# Designing a minibinder against bacterial phosphoglycerate mutase

Target sequence: MAAMRRLILLRHAKSAWPANTADRDRPLATRGHEAAPVMGRYLAEELLLPDLVLISPAKRTAETWELVKPMLPEKPPTHFEPRIYEARPERLLNVVQETEPEVRTLLMIGHNPGFEELAAKLVGHGDRYAAARMAQKYPTCGLAVIDFSIEDWRDLAPRSGRLDRFVTPASLGEGPDE

Starting binder: QDIETPAARRQFERNGRRAVEDADDDPVADILEFLEGAAETYGLSDEQYRRQARLVFGFREEYLAYHQ

All structures and binding outcomes here are computed predictions, not measurements.

## The faces of helices 1 and 2

Compared with the starting design, does E33M+F34K+G37I improve binding? No, predicted binding declines sharply, and the start remains the incumbent, the best design so far. In binder helix 2, E33 hydrogen-bonds to the backbone of target W17, F34 rests against that tryptophan, and G37 grazes target W17, P18 and A19. The variant cannot be placed reliably. Lost aromatic packing or crowding at position 37 could be responsible.

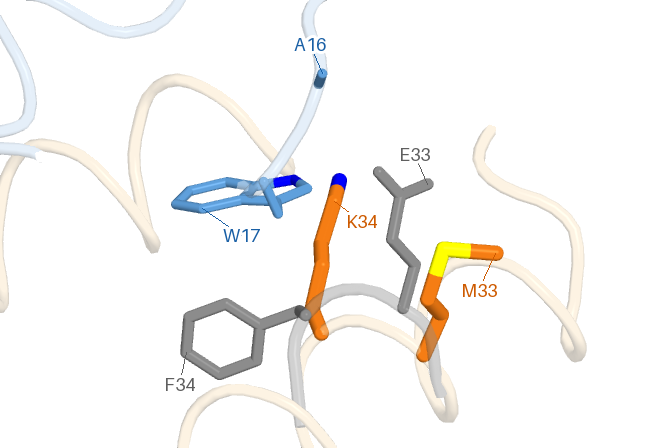
E33M+F34K overlaid on the earlier pose, with old side chains gray, new ones orange, and target A16 and W17 blue. Throughout, dashed lines are the polar contacts of just the one model drawn; the discussion ignores those that don't recur across predictions.

Does E21D+E40I sacrifice binding strength? No, predicted strength improves, and both changes carry forward. In binder helix 1, E21 hydrogen-bonds to target N112 but lies near the like-charged target E116; the shorter D21 forms a salt bridge with target R11. In helix 2, I40 keeps E40's contact with target A19, whose methyl group may prefer a nonpolar partner. Either change could supply the gain.

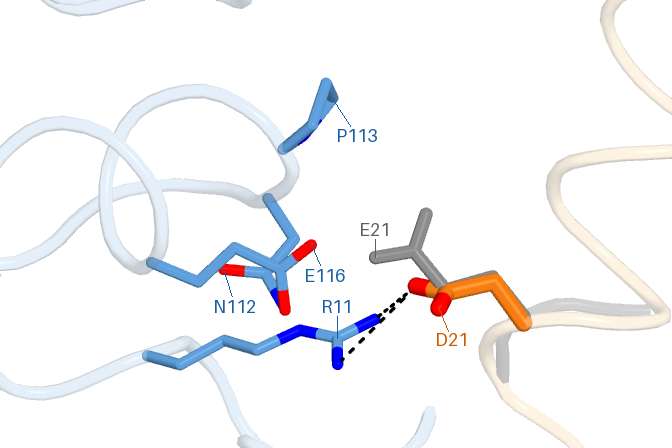
E21D beside target R11, N112 and E116.

Does N15R+R18H+D24Y damage binding? It does; modelled binding suffers badly. In the incumbent's helix 1, N15 and R18 lie against target W17, and R18 forms salt bridges with target D23 and E86. Binder loop residue D24 only brushes target K14 and R31. No dependable pose emerges, so the cause is uncertain, although mostly neutral histidine would hardly replace arginine's charge.

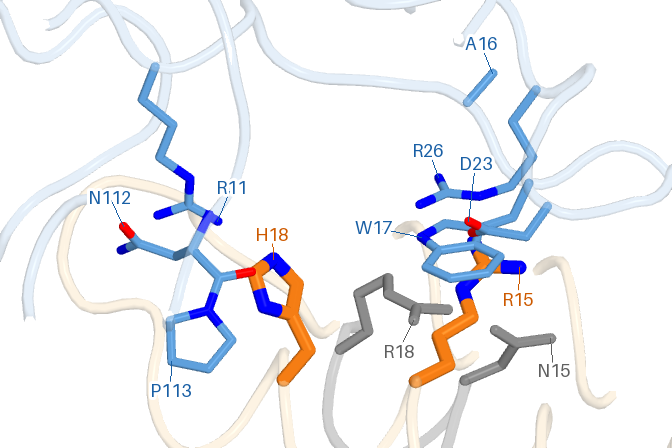
R18H+N15R overlaid on the earlier pose near target W17, D23 and R26.

Is R18W+A19Y an upgrade over the incumbent? No, it is predicted to be a severe downgrade. Binder R18 and A19 already touch target W17, and the variant has no trustworthy placement. Large rings may overfill this space, and tryptophan cannot keep arginine's salt bridges.

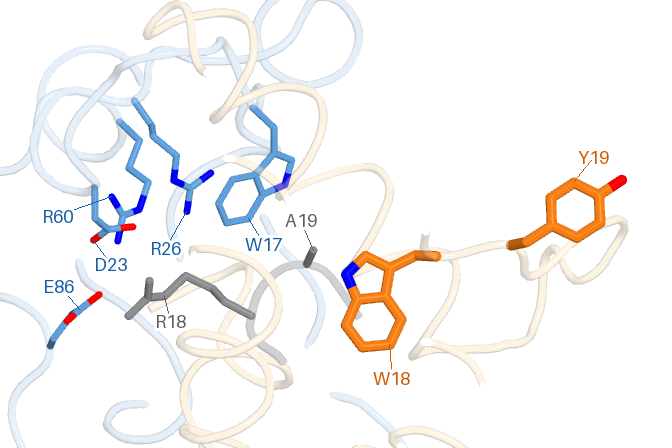
R18W+A19Y overlaid on the earlier pose near target W17, D23 and E86.

Is N15L+R18I+H67R predicted to be an improvement? No, it is roughly equal, and the incumbent stays. Binder L15 and I18 preserve packing against target W17, and L15 also reaches target D23, but R18's salt bridges vanish. In helix 3, where H67 only skims target Q136, R67 pairs with target E116 and hydrogen-bonds to the backbones of target A135 and Q136. Gains and losses may cancel.

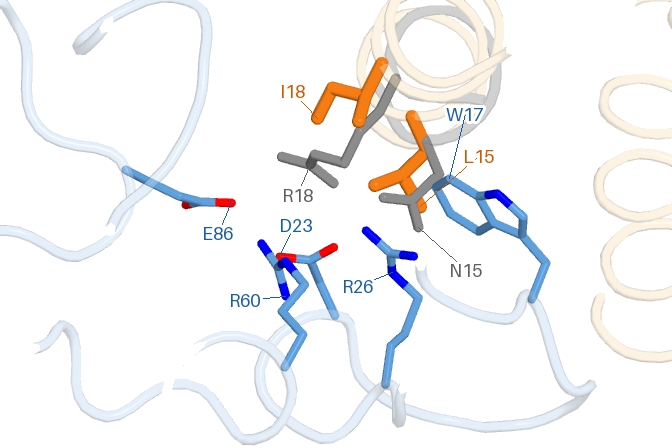
R18I+N15L beside target W17, D23 and E86.

## Around binder positions 21 and 22

Against the incumbent, does N15R+D21R+I40E improve binding? No, predicted binding declines. Binder R21 loses the salt bridge to target R11 and makes only glancing contact. Binder R15 keeps target W17 and gains a hydrogen bond to target T21's backbone, but approaches the positive target R26. Binder E40 still meets target A19. Positive charges near target arginines are a plausible cost, as is losing the isoleucine.

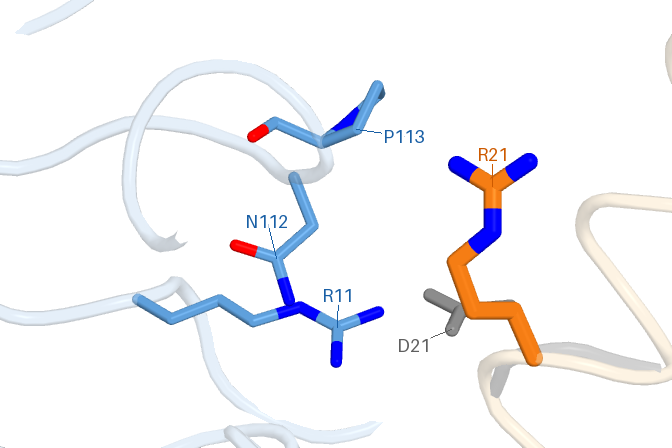
D21R beside target R11, N112 and P113.

Does D22A+F34R sacrifice binding strength? Yes, much predicted strength is lost. Binder D22, in helix 1, forms a salt bridge with target R11 and a backbone hydrogen bond with target K14, while binder F34 meets target W17. The variant's placement is uncertain, but removing either the carboxylate or the aromatic ring could explain the loss.

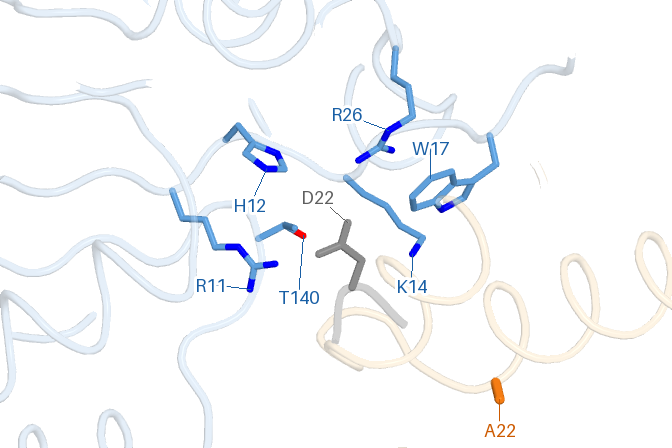
D22A overlaid on the earlier pose near target R11, K14 and R26.

Does D21Y+T41E+E61A damage binding? It does; computed binding suffers heavily, with no reliable pose. Tyrosine cannot reproduce binder D21's charge pairing with target R11, and glutamate may disrupt the hydrogen bond from T41, in binder helix 2, to target N20's backbone. Binder E61, in helix 3, has no lasting contact and seems a less likely cause.

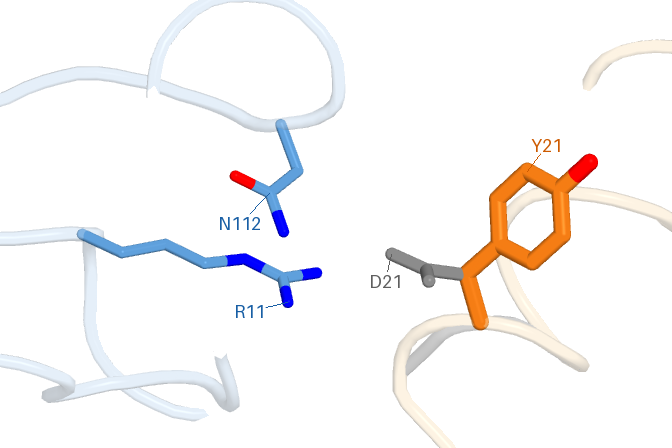
D21Y overlaid on the earlier pose near target R11 and N112.

Is D21E+G43A+R50E an upgrade? No, the prediction is a sideways move, and the changes are not kept. Binder E21 trades the salt bridge with target R11 for a hydrogen bond to target N112, near target E116. Binder positions 43, in a loop, and 50, in helix 3, make no steady contact before or after. Either acid appears acceptable at 21, hinting that E40I mattered in the earlier gain.

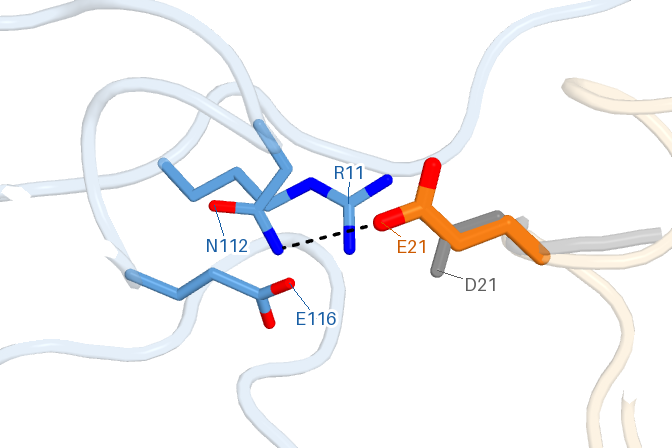
D21E beside target R11, N112 and E116.

Is D21K+Y63Q predicted to improve on the incumbent? No, it is a long step backward. Binder Y63, in helix 3, only grazes target K137, whereas lysine at 21 reverses the charge facing target R11. Repulsion is a reasonable inference, consistent with the D21R trial, but there is no credible pose to confirm it.

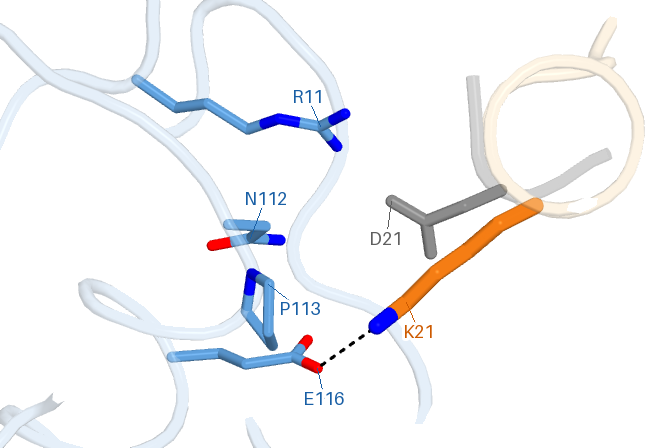
D21K overlaid on the earlier pose near target R11, N112 and E116.

## The end of helix 3 and the target's W17 loop

Compared with the incumbent, does Q11E+Y66R+H67R improve binding? Yes, predicted binding improves, and all three changes carry forward. Binder R67 replaces histidine's faint contact with target Q136 by a salt bridge to target E116, which suits a long, positive side chain. Binder positions 11, in helix 1, and 66, in helix 3, have no persistent contact in either form. R67 is the likeliest contributor, though it is not tested alone.

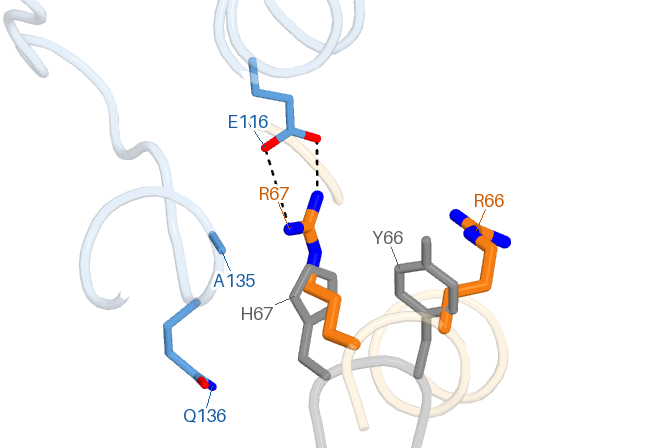
H67R+Y66R with target E116, A135 and Q136.

Does D21F+G37F+R67L sacrifice binding strength? Yes, modelled strength falls steeply. Binder F21 packs against target R11, K137 and Y138, binder F37 against target W17, and binder L67 against target Q136. However, the salt bridges from positions 21 and 67 disappear, and binder R18 loses its packing with target W17 and D23 while nearing the like-charged target R26. The added nonpolar contact apparently cannot repay these losses.

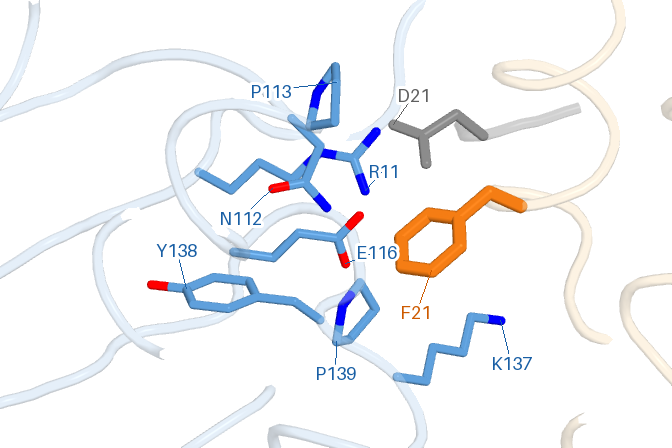
D21F beside target R11, K137 and Y138.

Does A19Y+T41Y+R67H damage binding? It does; predicted binding suffers greatly, and no convincing pose remains. Binder A19 nestles against target W17, binder T41 bonds to target N20's backbone, and binder R67 pairs with target E116; this trial puts each at risk. Both variants containing A19Y fare badly, suggesting limited room there, although neither isolates it.

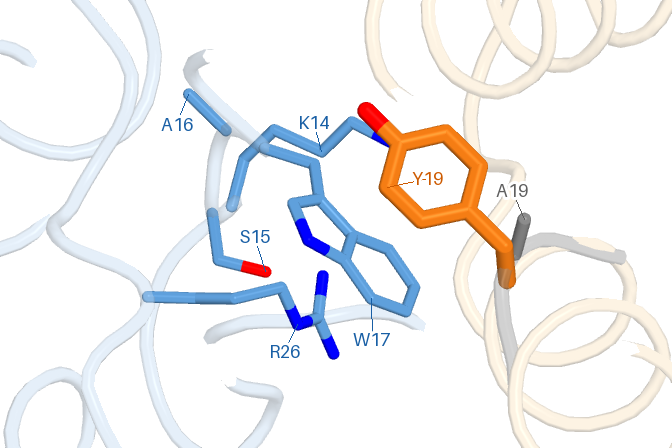
A19Y beside target K14, W17 and R26.

## Helix 2 and its flanking loops

Is D25G+G37A+L44M an upgrade? Yes, it is a predicted upgrade, and the variant becomes the incumbent. Binder loop residue D25 only brushes target R31 at this stage; G25 makes a backbone-to-backbone hydrogen bond with target D177, perhaps helped by glycine's flexibility. Binder A37 settles against target W17 and A19, suggesting that a methyl group fits where isoleucine and phenylalanine may be too large. Binder loop position 44 has no steady contact either way. The contributions cannot be separated.

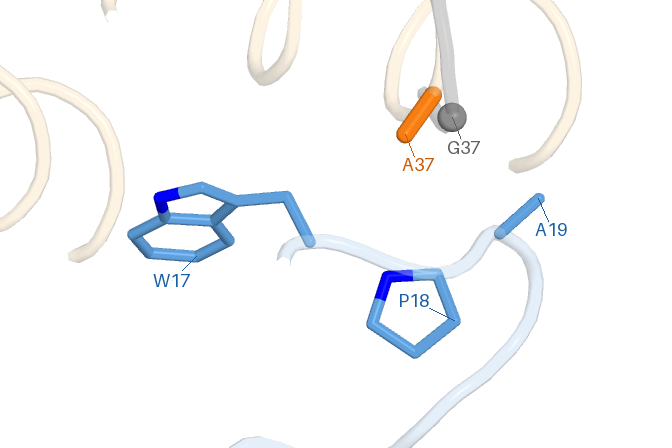
G37A beside target W17, P18 and A19.

Is E4D+G25D+T41E predicted to be an improvement? No, it is a large step backward. Restoring binder D25 removes the backbone bond with target D177. Binder E41 touches target N20 without threonine's hydrogen bond, while loop position 4 remains without steady contact. Elsewhere, binder D22 gains a salt bridge with target R26, and binder R18 loses packing with target E86. The missing hydrogen bonds may account for the decline.

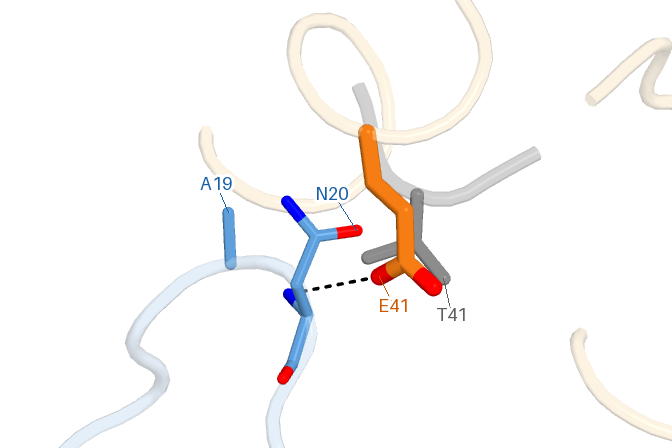
T41E beside target A19 and N20.

Against the incumbent, does R14E+D21E+D30Y improve binding? No, expected binding declines drastically, and the variant cannot be positioned with confidence. Binder D30, in helix 2, forms salt bridges with target K14 and R31, which tyrosine cannot maintain. That is the leading suspect, since D21E is tolerated earlier and binder R14, in helix 1, only skims target E86. Still, an acid at 14 could repel that glutamate.

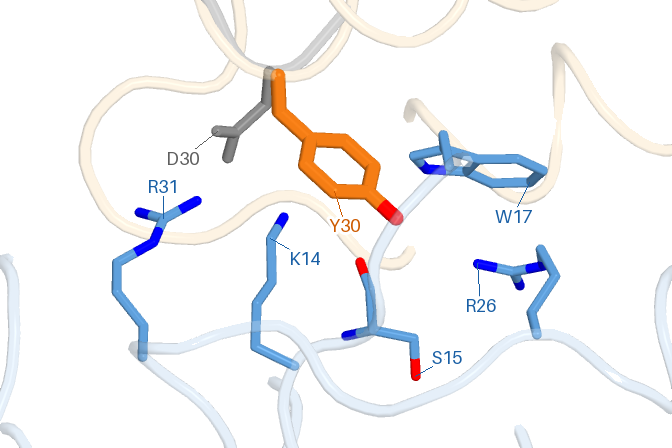
D30Y overlaid on the earlier pose near target K14 and R31.

## The whole interface

The best design carries Q11E+E21D+D25G+G37A+E40I+L44M+Y66R+H67R. It is predicted to bind far better than the start, with a confidently modelled interface.

Final binder: QDIETPAARREFERNGRRAVDDADGDPVADILEFLEAAAITYGMSDEQYRRQARLVFGFREEYLARRQ

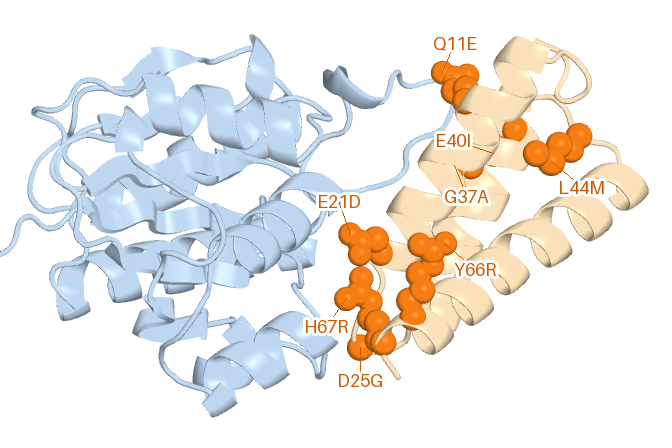
The final complex, with the target pale blue, the binder pale orange, and side chains that differ from the start as orange spheres.

The predictions favor a binder that fits closely around target W17 and A19. Binder N15, R18, A19, E33, F34 and A37 surround the tryptophan, with small side chains apparently preferred at 19 and 37, and nonpolar I40 meets the target alanine. Binder T41 and G25 add hydrogen bonds to the backbones of target N20 and D177.

They also favor complementary charges: acids at binder 21 and 22 for target R11, an acid at 30 for target K14 and R31, and arginine at 67 for target E116. Binder R18 suits target D23 and E86, although isoleucine there is tolerated alongside L15 and R67.

The predictions disfavor positive or aromatic residues at binder 21, bulk at 19 or 37, positive residues in place of F34, and replacement of D22, D30 or T41. Because every trial combines changes, each of these preferences remains an inference.